# Nanobody mutations against a DUF1652 domain-containing protein

The target, a DUF1652 domain-containing protein or one domain of it: MFPLLQLCQIVESGFYPLSCTCTVNPDGSLRVTIIDPESGRVKLLITGVSTATLTSVRETANFIGELRTELKAGRRAFAG

The starting nanobody, numbered sequentially along its chain: QVQLVESGGGMVQPGGSLRLSCAASGFTSEYNMDSWVRRAPGKGPEWVSYIIEVLGITDYADSVKGRFTISRDNAKNTLYLQMNSLKPEDTALYYCARKIIIKTRDPRPIWGQGTQVTVSS

Predicted structure:
Amino acid sequence: MFPLLQLCQIVESGFYPLSCTCTVNPDGSLRVTIIDPESGRVKLLITGVSTATLTSVRETANFIGELRTELKAGRRAFAG
Amino acid sequence: QVQLVESGGGMVQPGGSLRLSCAASGFTSEYNMDSWVRRAPGKGPEWVSYIIEVLGITDYADSVKGRFTISRDNAKNTLYLQMNSLKPEDTALYYCARKIIIKTRDPRPIWGQGTQVTVSS
Repeated sequence: MFPLLQLCQIVESGFYPLSCTCTVNPDGSLRVTIIDPESGRVKLLITGVSTATLTSVRETANFIGELRTELKAGRRAFAG
Repeated sequence: QVQLVESGGGMVQPGGSLRLSCAASGFTSEYNMDSWVRRAPGKGPEWVSYIIEVLGITDYADSVKGRFTISRDNAKNTLYLQMNSLKPEDTALYYCARKIIIKTRDPRPIWGQGTQVTVSS
């Protein structure tokens, strides 16, 4: 189980060379934005991510892996 | 204090193989991003590969996918880069780097001194 700040740091680390910003919404959920740093284009944006499902290293790694799969498919996605 | 020392570089013919090692001392964190970065003559730094061991995440630059493999031996606190099917364009000074992921005070990577890889006939 991670403090929210550390959870955001772990999520942000998982998408290099893309830029990832992970912030906490007022309701405690996460907002994850992944940007191509060369173009500034948003490659993926997900808001409303529940931290209830991100309570272990394994669950966090699975979440990152799913987003990486979305990115490799070349899709732009907005989720809430 | 963390120090990183690369080894395993050398001269090799095209199509050959090398394994680079990066021995870390003073390591105290589980949450590291360990990287290989190379700098070819007259060019800026180019990331090659990284591993975030605790998350099971690895990735590679397109130019090396399928030829290079990054790994760690946690018991030896050593990062490896297995380089196969080497090409002249892989010639570079190879550095390892470590970034501690969950520290809030200093996000800067720690760098090794580099090991030279030369691929030529």

None of these nanobodies was made or assayed; all structures and binding effects are predictions.

## 1. Aspartate 34 to methionine

In the starting nanobody, the first parent, Asp34 of CDR1 had no steady contact with the target. With methionine there, predicted binding was weaker, and the parent was kept. The mutant could not be placed reliably on the target, which the contacts did not explain.

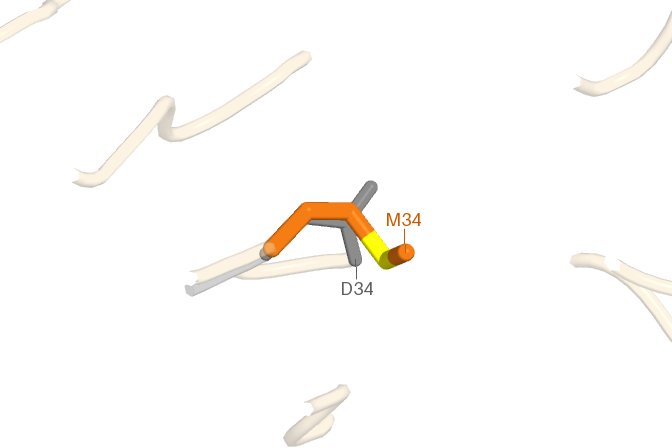
Aspartate 34 to methionine, with the old side chain gray, the new one orange, and no target residue (otherwise blue) close enough to draw. Only one of the repeated predictions is pictured each time, with dashes for its possible hydrogen bonds; the discussion ignores those that don't recur across predictions.

## 2. Tyrosine 50 to phenylalanine

Tyr50 in CDR2 lay against target Tyr16 and hydrogen-bonded to that residue's backbone and to target Arg68. Phenylalanine was expected to hurt and was not retained. No dependable binding mode emerged. Since phenylalanine keeps the ring but lacks the hydroxyl, the hydrogen bonds probably mattered.

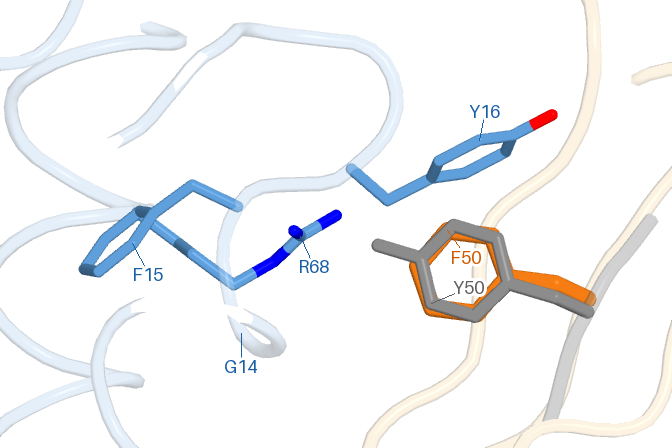
Tyrosine 50 to phenylalanine, with target Gly14, Phe15, Tyr16 and Arg68.

## 3. Tyrosine 31 to leucine

Tyr31 in CDR1 rested on target Phe2 and Val57. The leucine mutant was less likely to bind, by the model, and was set aside. Its placement was uncertain, but a shorter, branched side chain may have fitted this hydrophobic patch less well than a flat ring.

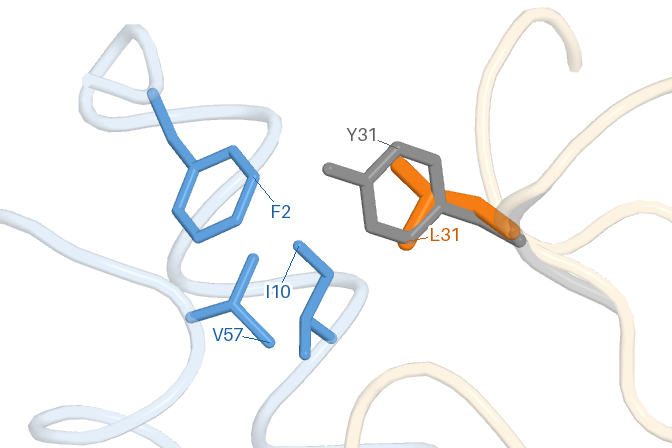
Tyrosine 31 to leucine, with target Phe2, Ile10 and Val57.

## 4. Aspartate 34 to methionine and arginine 105 to glutamate

Neither Asp34 in CDR1 nor Arg105 in CDR3 touched the target consistently. Mutating both left predicted affinity about the same, so the parent stayed. The new residues also lacked steady contacts, and binder Tyr31 lost target Val57. Because Met34 alone had been unfavorable, the charge reversal at 105 may have offset it, though the contacts did not show how.

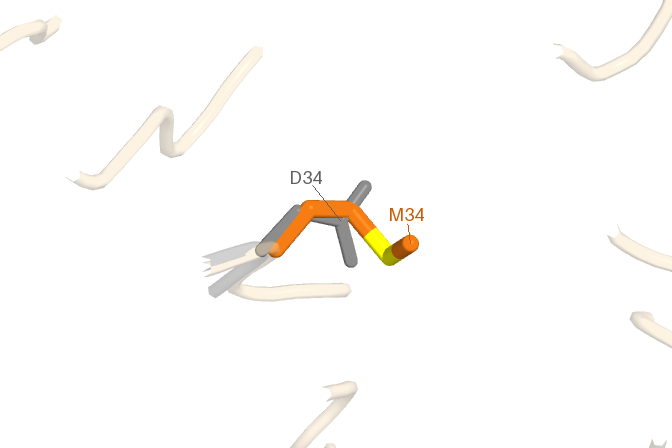
Aspartate 34 to methionine, with no target residue near enough to show.

## 5. Tyrosine 31 to phenylalanine

This mutation removed the hydroxyl from binder Tyr31, which contacted target Phe2 and Val57. Predicted binding was essentially unchanged, and tyrosine was kept. Phe31 packed against target Phe2 and Ile10, while binder Asp59 added packing against target Arg68. Together with the leucine result, this suggested that the ring mattered more than its hydroxyl.

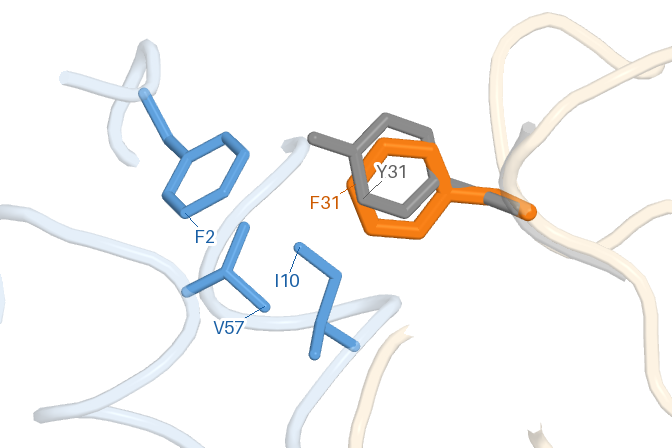
Tyrosine 31 to phenylalanine, with target Phe2, Ile10 and Val57.

## 6. Isoleucine 52 to glutamine

Ile52 in CDR2 sat against Ser13 on a target helix. Predicted affinity was far lower with glutamine, which was discarded. The model found no convincing arrangement of the complex. A flexible, polar amide was probably a poor replacement for a compact hydrocarbon, since burying it costs hydrogen bonds to water.

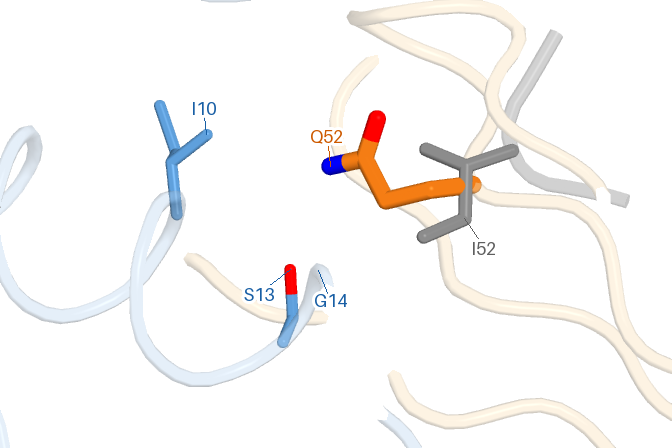
Isoleucine 52 to glutamine, with target Ile10, Ser13 and Gly14.

## 7. Isoleucine 100 to aspartate

Ile100 in CDR3 made no lasting target contact. Aspartate was expected to help, and this mutant became the parent. Asp100 had no steady partner on the target either, so the contacts left the gain unexplained. A charged side chain may simply have suited this loop position better.

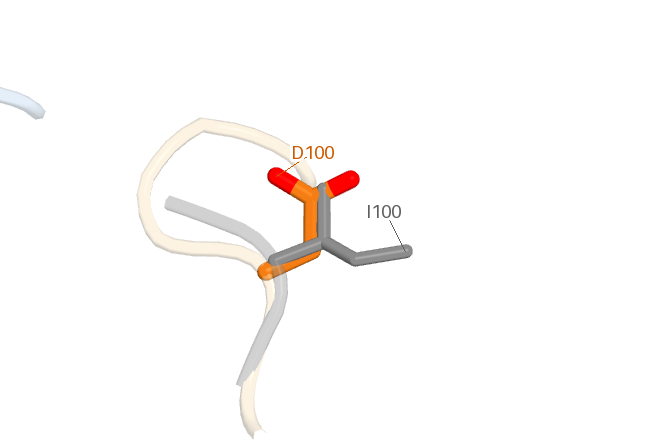
Isoleucine 100 to aspartate, with no target residue within drawing range.

## 8. Aspartate 34 to methionine and threonine 58 to isoleucine

Binder Asp34 lacked steady target contacts, and Thr58 in CDR2 only grazed target Arg68. The double mutant was more likely to bind, by the model, and both mutations were carried forward. Met34 gained no steady contact, Ile58 still just brushed Arg68, and binder Met33 lost target Tyr16. These contacts did not account for the gain, and neither mutation was tried alone in this parent.

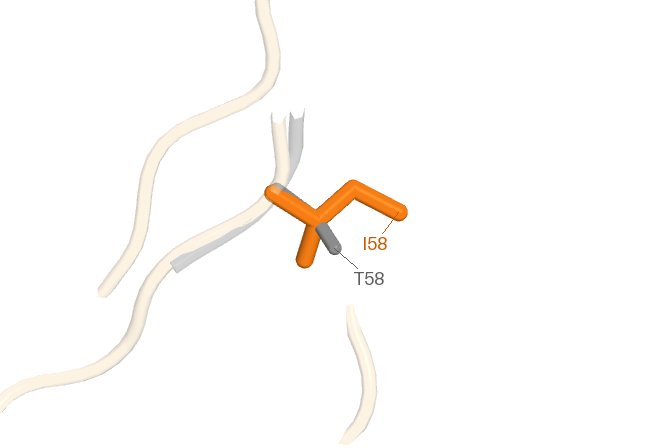
Threonine 58 to isoleucine, with no target residue close enough to appear.

## 9. Tyrosine 31 to isoleucine and isoleucine 101 to tyrosine

Binder Tyr31 touched target Phe2 and Val57, while Ile101 in CDR3 met target Ser13. Predicted binding was much weaker after both were mutated, and the parent stood.

The nanobody shifted, bringing Ile31 onto target Gln9 and Ile10, and Tyr101 onto target Glu12 and Ser13. Binder Met33, Tyr50 and Ile52 picked up target Tyr16, Pro17 and Gly14, respectively. However, framework Trp47 left target Tyr16 and Pro17, and binder Asp59 lost its salt bridge to target Arg68. The losses plausibly outweighed the gains, though neither mutation could be singled out.

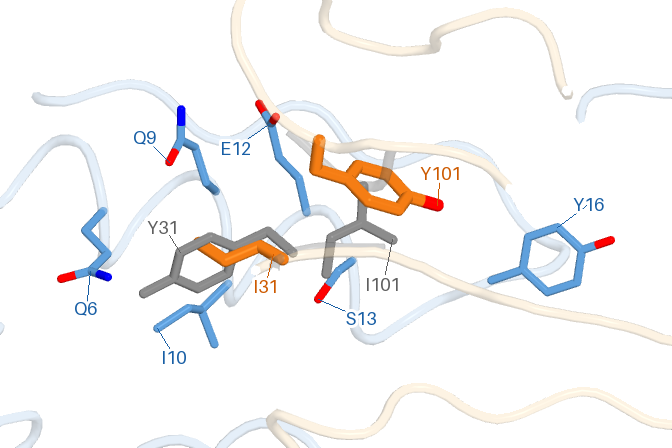
Tyrosine 31 to isoleucine and isoleucine 101 to tyrosine, with the parent overlaid on the new pose beside target Gln6, Gln9, Ile10, Glu12, Ser13 and Tyr16.

## 10. Tyrosine 50 to threonine and isoleucine 101 to leucine

Binder Tyr50 hydrogen-bonded to target Tyr16 and Arg68, and binder Ile101 leaned on target Ser13. Together the mutations were expected to hurt greatly, and both were dropped. The mutant had no reliable pose. Threonine was probably too short to put its hydroxyl where tyrosine's had been, although the leucine may also have contributed.

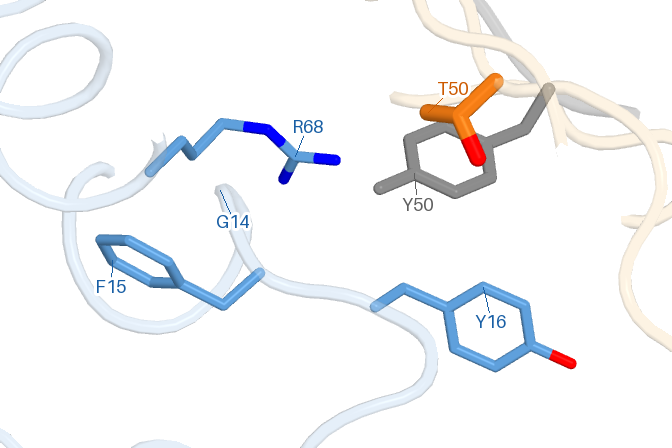
Tyrosine 50 to threonine, with target Gly14, Phe15, Tyr16 and Arg68.

## 11. Valine 54 to phenylalanine

Val54 in CDR2 scarcely reached target Val57. With phenylalanine, predicted affinity was higher, making this mutant the parent. Phe54 packed against target Ile10, as did binder Ile101. Binder Met33 regained target Tyr16, while binder Tyr31 lost target Val57. The larger ring seemed to cover hydrophobic helix surface beyond valine's reach.

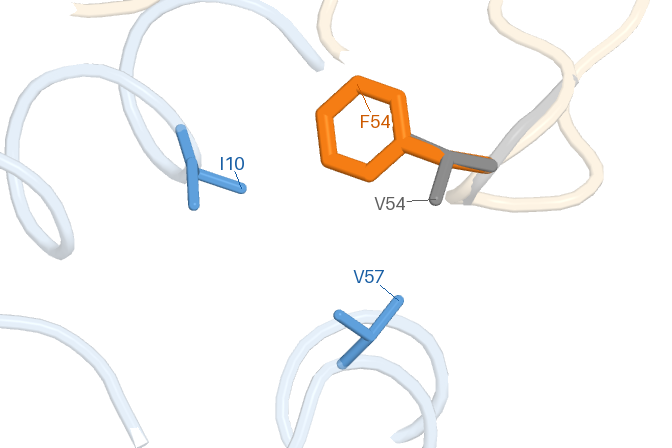
Valine 54 to phenylalanine, with target Ile10 and Val57.

## 12. Isoleucine 102 to asparagine

In this parent, Ile102 of CDR3 nestled against target Phe2, Gln6 and Ile10. The asparagine mutant was far less likely to bind, by the model, and was not pursued. Asn102 made only a glancing contact with target Gln9, suggesting that a small polar group could not hold this largely hydrophobic patch.

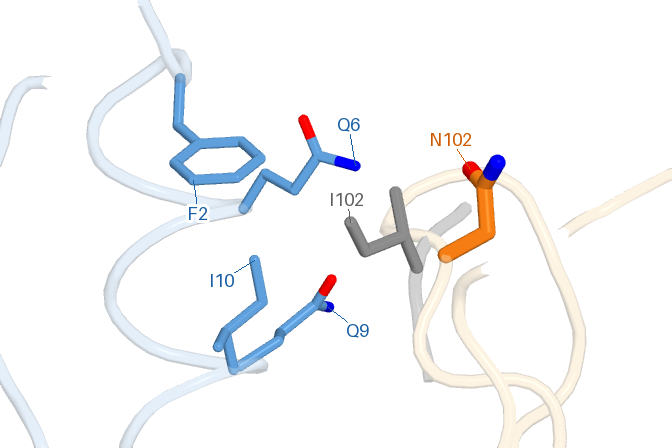
Isoleucine 102 to asparagine, with target Phe2, Gln6, Gln9 and Ile10.

## 13. Isoleucine 57 to threonine

The parent's Ile57, in CDR2, lay against target Arg68. Threonine made predicted binding much weaker, so isoleucine stayed. Thr57 still touched Arg68, so the contacts alone did not explain the drop. Perhaps the smaller, more polar residue covered the nonpolar part of the arginine less well.

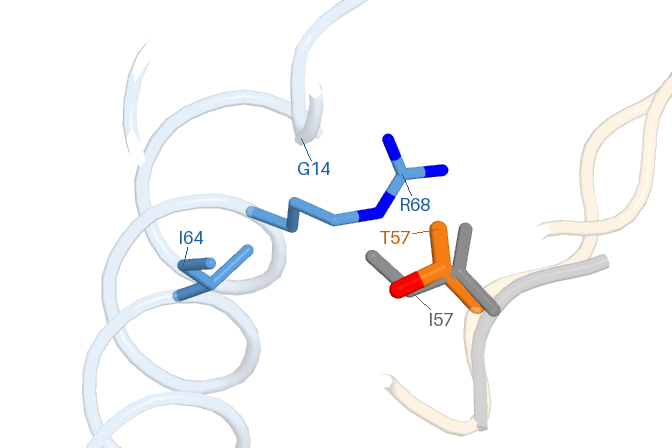
Isoleucine 57 to threonine, with target Gly14, Ile64 and Arg68.

## 14. Methionine 33 to tryptophan and isoleucine 101 to asparagine

Met33 in CDR1 contacted target Tyr16, and binder Ile101 spanned target Ile10 and Ser13. The double mutant had far lower predicted affinity and was set aside. Its position on the target was unresolved. Crowding by tryptophan, loss of hydrophobic packing with asparagine, or both could have been responsible.

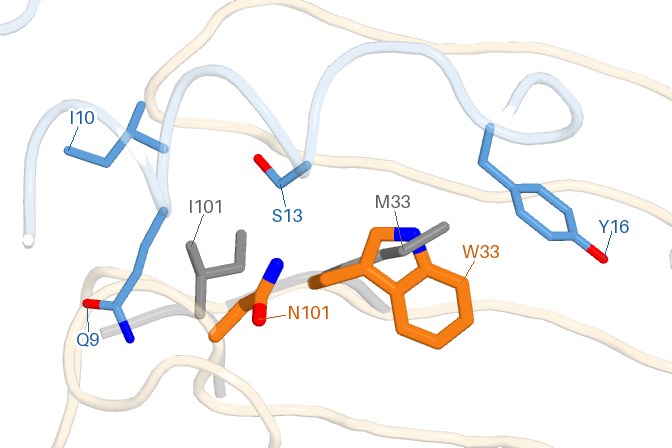
Methionine 33 to tryptophan and isoleucine 101 to asparagine, overlaid on the parent's pose beside target Gln9, Ile10, Ser13 and Tyr16.

## 15. Isoleucine 102 to threonine

Binder Ile102 covered target Phe2, Gln6 and Ile10. Threonine was expected to hurt, though less than asparagine, and was not kept. Thr102 held Gln6 and Ile10 but lost Phe2. Its branched shape and methyl group probably preserved part of isoleucine's fit.

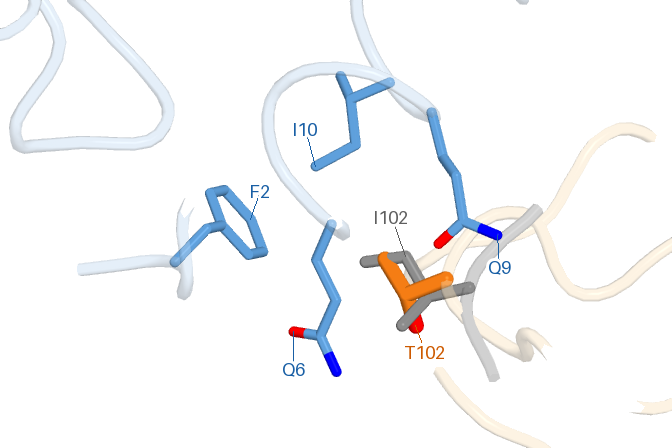
Isoleucine 102 to threonine, with target Phe2, Gln6, Gln9 and Ile10.

## 16. Aspartate 59 to glutamine and isoleucine 101 to asparagine

Asp59 in CDR2 formed a salt bridge with target Arg68, and binder Ile101 rested on target Ile10 and Ser13. Predicted binding was far weaker with both mutations, and the parent remained. No trustworthy complex was obtained. Neutral glutamine cannot form a salt bridge and asparagine offers little hydrophobic surface, so either or both may have mattered.

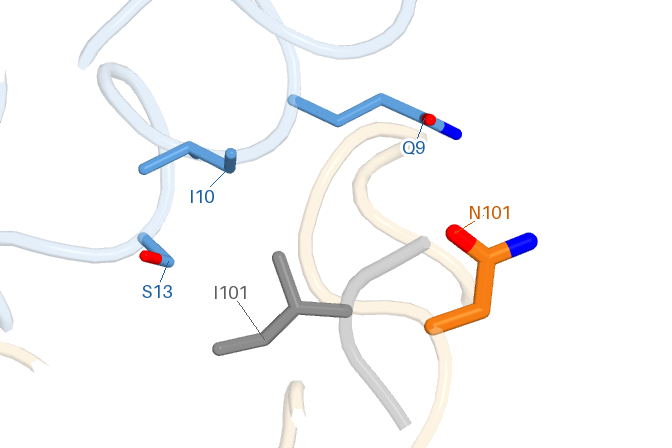
Isoleucine 101 to asparagine, overlaid on the parent's pose beside target Gln9, Ile10 and Ser13.

## What the predictions favored

Mutant 11 was the best overall, carrying aspartate 34 to methionine, valine 54 to phenylalanine, threonine 58 to isoleucine and isoleucine 100 to aspartate. Its predicted binding was far stronger than the starting nanobody's, and its interface was modelled with moderate confidence.

Its sequence: QVQLVESGGGMVQPGGSLRLSCAASGFTSEYNMMSWVRRAPGKGPEWVSYIIEFLGIIDYADSVKGRFTISRDNAKNTLYLQMNSLKPEDTALYYCARKDIIKTRDPRPIWGQGTQVTVSS

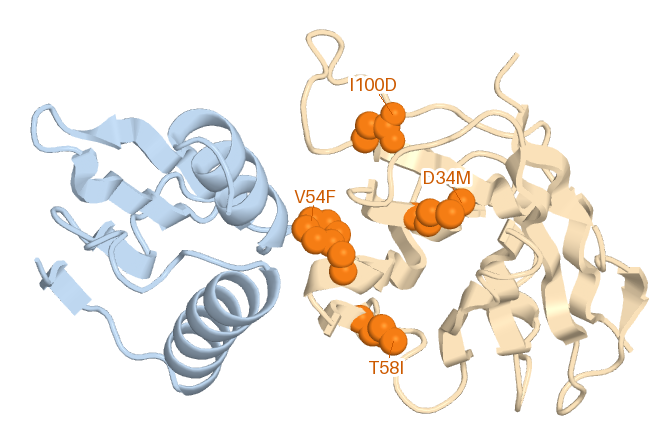
The final complex, with the target pale blue, the binder pale orange, and side chains that differ from the start as orange spheres.

The predictions favored hydrophobic cover for target Phe2 and the helix bearing Ile10 and Ser13. On the binder, that meant aromatic rings at 31 and 54 and isoleucines at 52 and 102. Binder Leu55 and Ile101 also packed there, though the first was never mutated and the second never alone.

Around target Tyr16, Pro17 and Arg68, the favored binder residues were tyrosine at 50, with its hydroxyl, and isoleucine at 57. Binder Met33 and Trp47 added packing and Asp59 a salt bridge, but their separate contributions were not isolated. Binder Asp100 and the Met34 and Ile58 pair were favored with little or no target contact.

The predictions argued against polar replacements at binder positions 52, 57 and 102, against losing the ring at 31, and against removing the hydroxyl at 50.